User: The target is E2 family protein E from Bacillota, or possibly one domain of it: MPLLEDDEQYLTEKGWRFEIHEEPERTLLVIKDYQLPSKFTLDMTDVLIIIPRLYPMNPLDMFWVRPEIRLKASGAYPQAADYFENYLGDRWQRFSRHYQWRPNIDSLESHLRVIQNSLERA

The starting binder is a nanobody: QVQLVETGGGLVQPGGSLRLSCTASGFTISPYTMTWYRQAPGKQRELVAVIGADGDYTNYTDSVRGRFTISRDNTKNMVYLQMNSLKPEDTAVYYCNVSTGNSWGQGTQVTVSS

Backbone model:
Amino acid sequence: MPLLEDDEQYLTEKGWRFEIHEEPERTLLVIKDYQLPSKFTLDMTDVLIIIPRLYPMNPLDMFWVRPEIRLKASGAYPQAADYFENYLGDRWQRFSRHYQWRPNIDSLESHLRVIQNSLERA
Amino acid sequence: QVQLVETGGGLVQPGGSLRLSCTASGFTISPYTMTWYRQAPGKQRELVAVIGADGDYTNYTDSVRGRFTISRDNTKNMVYLQMNSLKPEDTAVYYCNVSTGNSWGQGTQVTVSS
Repeated sequence: MPLLEDDEQYLTEKGWRFEIHEEPERTLLVIKDYQLPSKFTLDMTDVLIIIPRLYPMNPLDMFWVRPEIRLKASGAYPQAADYFENYLGDRWQRFSRHYQWRPNIDSLESHLRVIQNSLERA
Repeated sequence: QVQLVETGGGLVQPGGSLRLSCTASGFTISPYTMTWYRQAPGKQRELVAVIGADGDYTNYTDSVRGRFTISRDNTKNMVYLQMNSLKPEDTAVYYCNVSTGNSWGQGTQVTVSS
């Protein structure tokens, strides 16, 4: 399934490079070279967002990164980010972050803001 | 092997109640948003209800709001759908899944008929 028109427009306006991998029941959206706060072991990583069929009634939840990242100061994985799942033939680090999803308000844009805030607070 | 098994369907009169169960095996549901779907013959699968990982977020399609209740028991690796005040339009095969899931169980048939 393709991205919603407003979501693709948002990504384009922000200037992210992205890949769309369509499957019958979901779309795997990869944001390329996502800039990270300096506290992480890498300056950038790819961010995977999994968009279920029937989004936005079906929520966006969690995100995944590849290559994996850790906190520089401790060498540890961030909270709830020590589990890995396989997508697109590769191993992705899962960030289990949850929030109250509002189908008539929330979108890829608001989810990306949650991702940014989660990474800043890690 | 990842599996989702739906049970609790049946034939019921209008105004009746059913409780559906979804048992997950081969993975732990606790970090995932879980969703009930339904599909009537000749129609597209539609979302019925959603529950967040710790159970404090729920949402429902408008046609079932106030009549259906989604819940979960992470210790039993189960999701439930309590269906009250059933109507003929609720007749469908009901499925549960992880909201981002790509594989389906066989579902459980719910038939509401006088």

Where does it sit?

Reply: It covers strands and loops that combine hydrophobic target residues, including Leu54, Pro59, Met62 and Trp101, with polar ones such as Arg26, Asn58 and Arg94. All three binder CDR loops and part of the framework make contact. Numbering is sequential along each chain, not by an antibody scheme. All structures and binding outcomes here are computed, not measured.

User: Rate tyrosine 32 to valine, in the binder's CDR1.

Reply: Very harmful to predicted binding. Tyr32 rests against target Met62 and hydrogen-bonds to Glu85 and Arg94. Valine's side chain cannot make those bonds, though the mutant has no reliable pose to inspect.

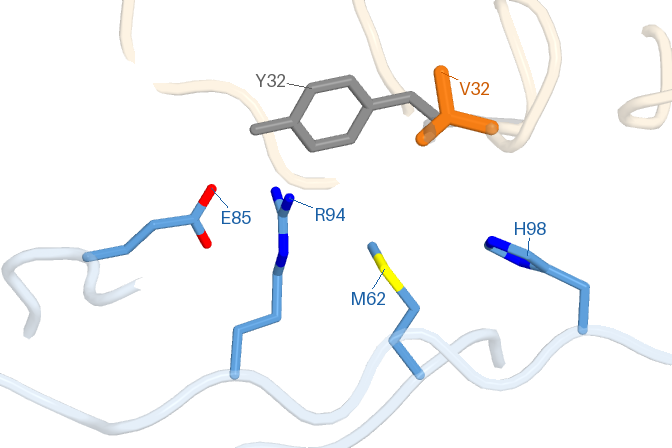
Tyrosine 32 to valine, with the old side chain gray, the new one orange, and target Met62, Glu85, Arg94 and His98 blue. Here and below, any dashes link polar atoms that lie close in one sampled model; some don't hold up in repeat predictions, and the text doesn't count them.

User: Is tyrosine 32 to leucine predicted to strengthen or weaken binding?

Reply: Predicted to weaken it greatly. Leucine still meets target Met62 but loses both hydrogen bonds, while binder Pro31 and Thr33 lose their packing. Hydrophobic contact alone seems insufficient.

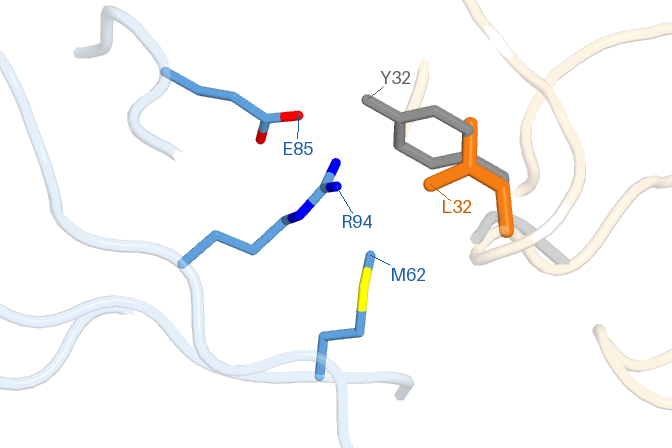
Tyrosine 32 to leucine, with target Met62, Glu85 and Arg94.

User: Does serine 99 to phenylalanine, in CDR3, make the binder stickier?

Reply: No, far less sticky in the prediction. Ser99 hydrogen-bonds to target Asn58. A phenyl ring gives up that bond and may be too bulky, but the mutant's placement is uncertain.

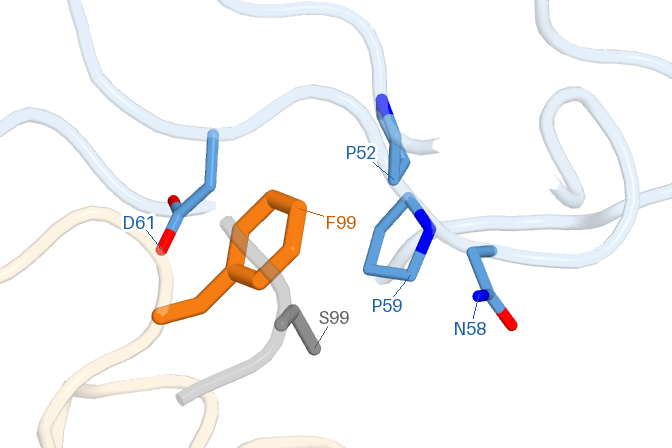
Serine 99 to phenylalanine, with target Pro52, Asn58, Pro59 and Asp61.

User: Predict how asparagine 102 to arginine affects complex formation.

Reply: It is predicted to be strongly disfavoured. Asn102, in CDR3, hydrogen-bonds to target Glu23 and lies against Arg26. No dependable pose emerges, so repulsion between the arginines is only a possibility.

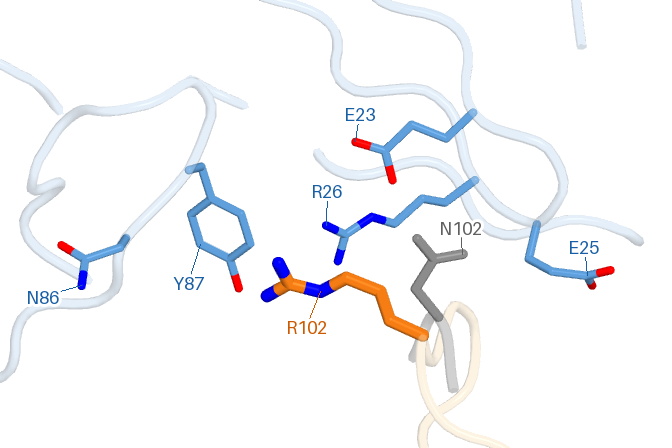
Asparagine 102 to arginine, overlaid on the earlier pose, with target Glu23, Glu25 and Arg26.

User: Tell me whether tyrosine 32 to glycine binds better or worse than the best design so far.

Reply: Much worse, by prediction, so the starting design still leads. Glycine only grazes target Asp61, giving up the contacts with Met62, Glu85 and Arg94.

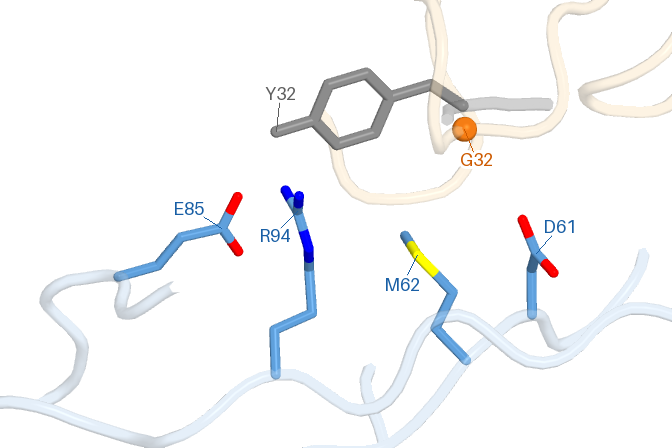
Tyrosine 32 to glycine, with target Asp61, Met62, Glu85 and Arg94.

User: Rate threonine 33 to isoleucine, in CDR1.

Reply: Beneficial, the prediction says, and it carries forward. Threonine touches target Pro59 and hydrogen-bonds to Asp61, whereas isoleucine packs against both. Its larger nonpolar surface, on a similarly branched side chain, apparently outweighs the lost bond.

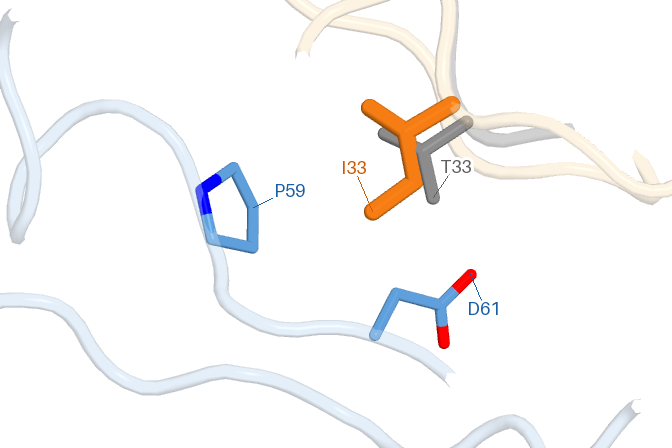
Threonine 33 to isoleucine, with target Pro59 and Asp61.

User: Should glycine 101 to alanine strengthen or weaken binding?

Reply: It is predicted to weaken it sharply. This CDR3 glycine brushes target Glu25, and alanine brushes Arg26. Those contacts don't explain the drop; the loop may need glycine's backbone freedom.

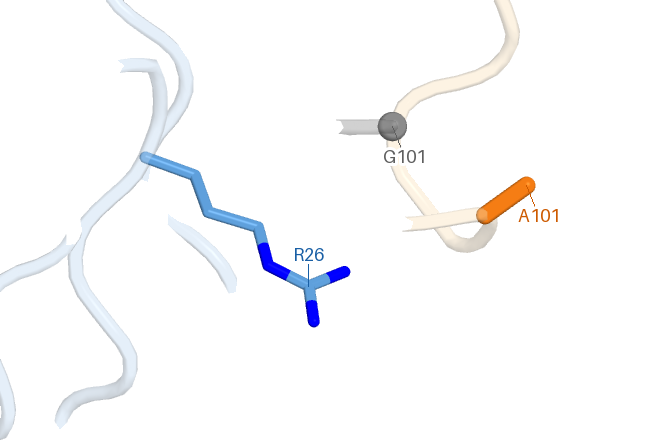
Glycine 101 to alanine, with target Arg26.

User: Does threonine 100 to aspartate make it stickier?

Reply: No, it is expected to be much less sticky. Thr100, in CDR3, sits against target Ile50 and makes a backbone hydrogen bond with Arg26. The mutant cannot be placed reliably, but a charge plausibly suits hydrophobic Ile50 poorly.

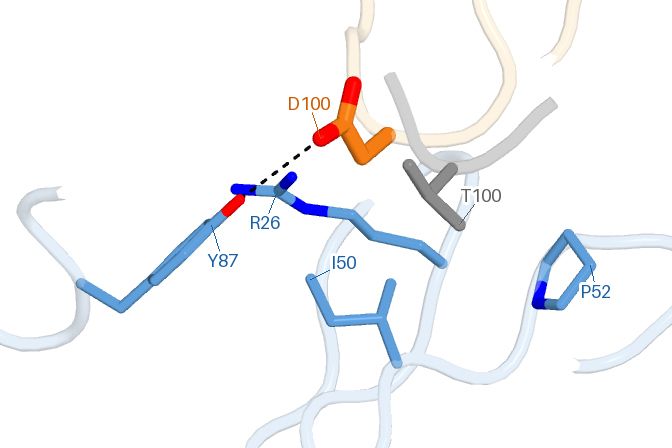
Threonine 100 to aspartate, with target Arg26, Ile50, Pro52 and Tyr87.

User: Predict the effect of alanine 53 to threonine on complex formation.

Reply: The modelled complex is heavily disfavoured. Ala53, in CDR2, nestles against target His98. There may be no room for a branched side chain, though no trustworthy pose confirms this.

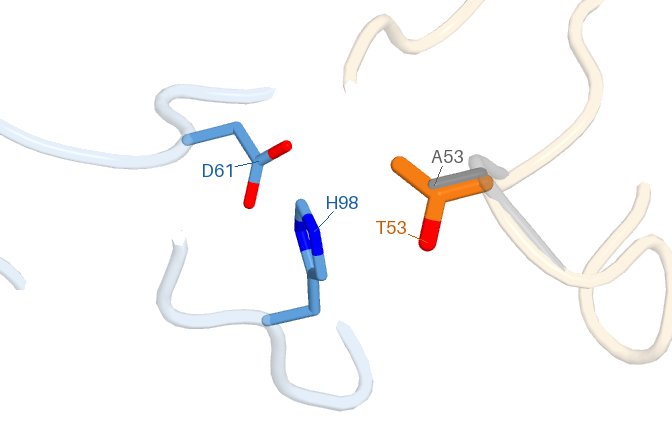
Alanine 53 to threonine, overlaid on the earlier pose, with target Asp61 and His98.

User: Is binding better or worse with threonine 28 to serine, proline 31 to aspartate and asparagine 102 to aspartate together?

Reply: Better, as modelled, making this the best design so far. In CDR1, Asp31 keeps proline's packing against target Arg94 and adds a salt bridge to it, a hydrogen bond to Ser96 and a backbone hydrogen bond with His98. Binder Asp102 stays against target Arg26 and gains a salt bridge there, but its hydrogen bond to Glu23 gives way to a close approach of like charges. Binder position 28 has no steady contact before or after. Pairing with the arginines may help, but no substitution can be credited alone.

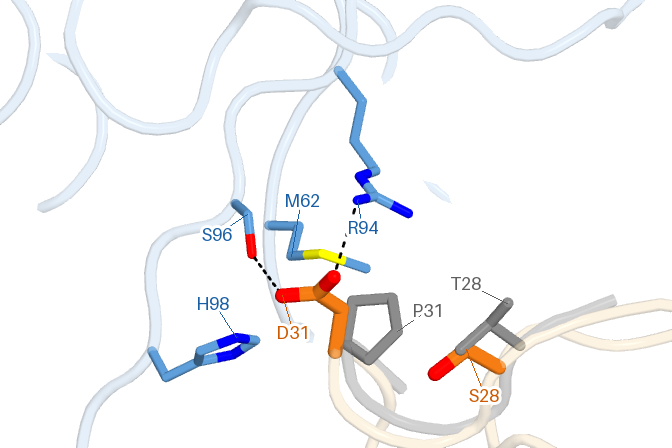
Proline 31 to aspartate and threonine 28 to serine, with target Arg94, Ser96 and His98.

User: Rate glycine 101 to proline.

Reply: Most likely very harmful. Faint contacts with target Glu25 and Arg26 become faint ones with Arg26, Glu85 and Tyr87. Binder Tyr57 and Ser99 gain hydrogen bonds, but binder Asp31, Thr35 and Tyr37 lose contacts with target His98, Asn58 and Leu54, respectively. As with alanine, a constrained loop may be responsible.

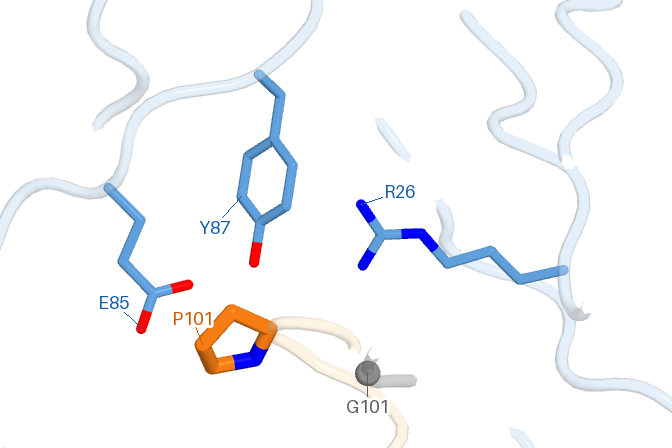
Glycine 101 to proline, with the old binder overlaid on the new pose beside target Arg26, Glu85 and Tyr87.

User: Do isoleucine 33 to valine, serine 99 to glutamate and threonine 100 to valine together strengthen or weaken binding?

Reply: They are predicted to weaken it severely. Beforehand, binder Ile33 meets target Pro59 and Asp61, binder Ser99 skims Pro52, Asn58 and Pro59, and binder Thr100 contacts Arg26 and Ile50. Glutamate might crowd position 99, as phenylalanine might, but with three substitutions and no credible pose, the cause stays open.

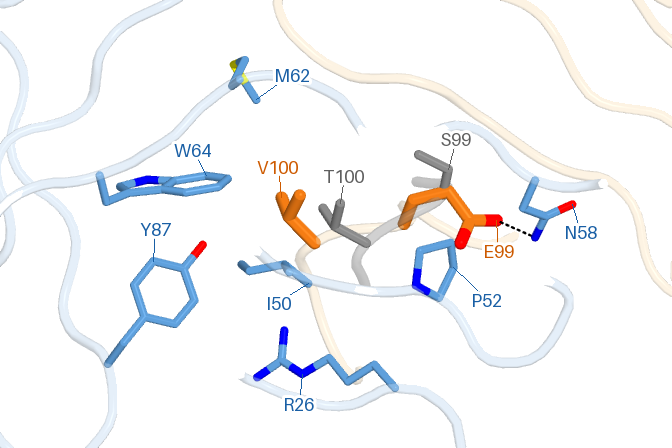
Threonine 100 to valine and serine 99 to glutamate, with target Arg26, Ile50, Pro52 and Asn58.

User: Does tyrosine 57 to tryptophan, in CDR2, make it stickier?

Reply: Yes, predicted stickier, and it is kept. Tyrosine lies against target Trp101 and hydrogen-bonds to its backbone. Tryptophan loses that bond but spans Gln100 and Trp101. Binder Asn59 now bonds to the Trp101 backbone and touches target Pro103, while binder Ser99 settles against target Pro59. The broader ring and these accompanying contacts probably share the gain.

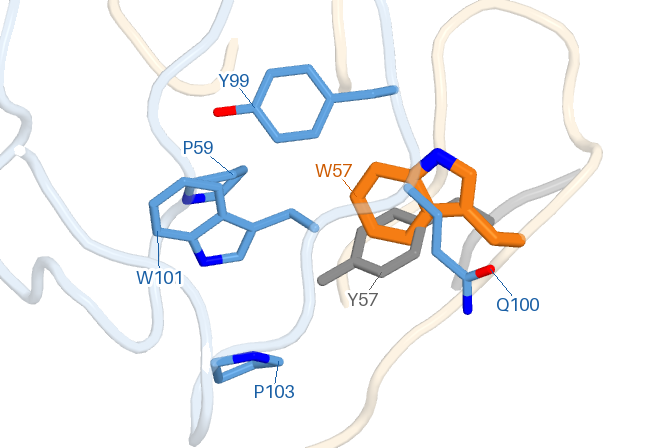
Tyrosine 57 to tryptophan, with target Gln100, Trp101 and Pro103.

User: Predict what tryptophan 57 to lysine does to complex formation.

Reply: It is expected to be strongly disfavoured. Lysine retains target Gln100 but loses Trp101, and the contacts just gained by binder Asn59 and Ser99 vanish. A flexible chain seems a poor replacement for a flat ring.

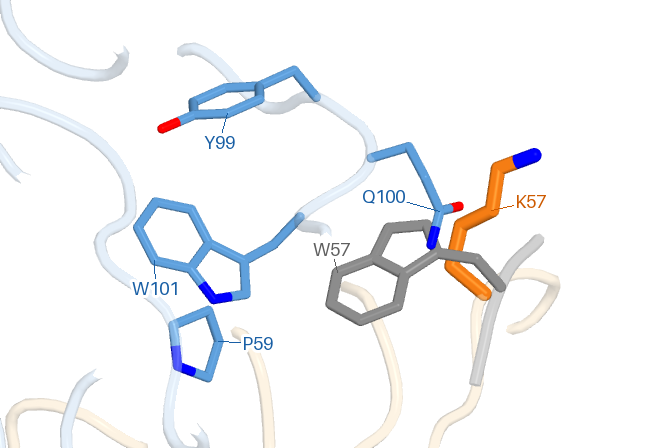
Tryptophan 57 to lysine, with target Pro59, Tyr99, Gln100 and Trp101.

User: Tell me whether asparagine 59 to aspartate, in CDR2, leaves binding better or worse.

Reply: Far worse, as computed. The hydrogen bond to target Trp101 and packing against Pro103 fade to glancing contacts, and binder Thr35 loses its bond to target Asn58. Asparagine may donate a hydrogen bond here, which aspartate cannot.

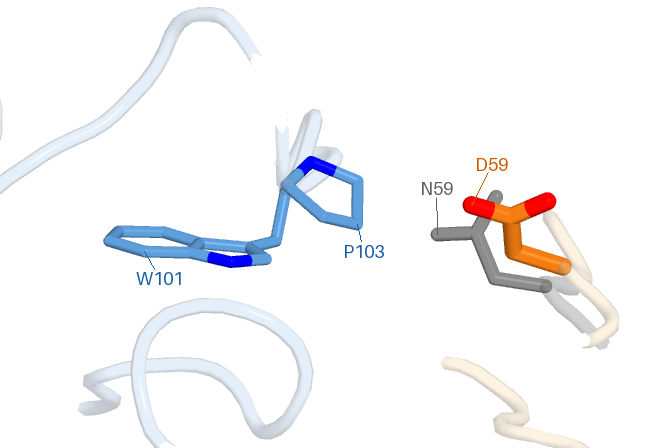
Asparagine 59 to aspartate, with target Trp101 and Pro103.

User: Rate aspartate 31 to glutamine.

Reply: Predicted to be about neutral, so Asp31 stays. Glutamine loses the salt bridge to target Arg94 but keeps the packing and the bonds to Ser96 and His98, adding another to His98. The negative charge therefore appears replaceable.

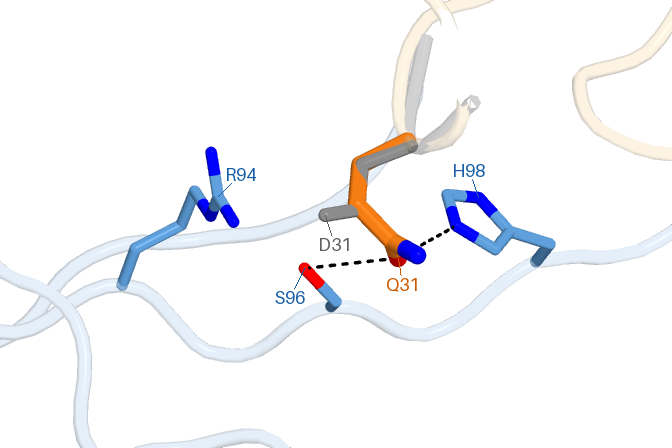
Aspartate 31 to glutamine, with target Arg94, Ser96 and His98.

User: Is threonine 35 to aspartate expected to strengthen or weaken binding?

Reply: Expected to weaken it greatly. Thr35, in CDR1, hydrogen-bonds to target Asn58. The mutant's pose is unresolved, but burying a charge there could be costly.

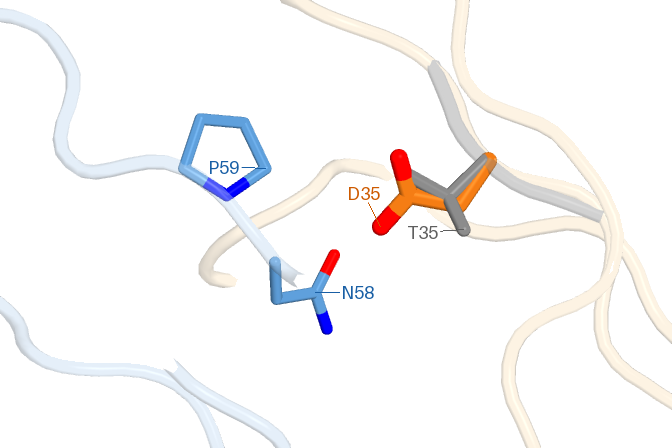
Threonine 35 to aspartate, overlaid on the earlier pose, with target Asn58 and Pro59.

User: Which design is best overall?

Reply: This one: QVQLVETGGGLVQPGGSLRLSCTASGFSISDYIMTWYRQAPGKQRELVAVIGADGDWTNYTDSVRGRFTISRDNTKNMVYLQMNSLKPEDTAVYYCNVSTGDSWGQGTQVTVSS

It carries threonine 28 to serine, proline 31 to aspartate, threonine 33 to isoleucine, tyrosine 57 to tryptophan and asparagine 102 to aspartate. Its predicted binding is far better than the start's, and its interface is modelled with confidence.

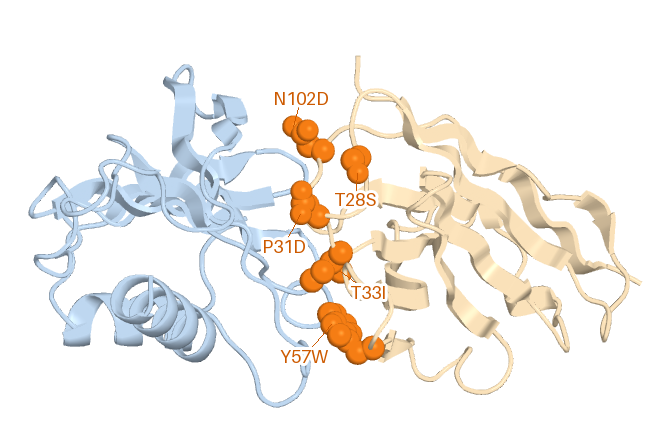
The final complex, with the target pale blue, the binder pale orange and side chains that differ from the start as orange spheres.

User: What does this target want from a binder?

Reply: The predictions favour two aromatic anchors on the binder: Tyr32 against target Met62, Glu85 and Arg94, and Trp57 against Gln100 and Trp101, supported by the amide of binder Asn59. They also favour nonpolar Ile33 over target Pro59, and a hydrogen-bonding aspartate or glutamine at binder position 31. Binder Asp102 pairs with target Arg26, though its separate benefit is untested. Framework residues Tyr37, Arg45, Leu47 and Trp104 add contacts but are never varied.

Elsewhere on the binder, the predictions favour keeping Ala53 and Ser99 small, Gly101 flexible, and Thr35 and Thr100 as they are. They argue against removing either aromatic anchor, putting arginine at 102, or placing aspartate at 35, 59 or 100.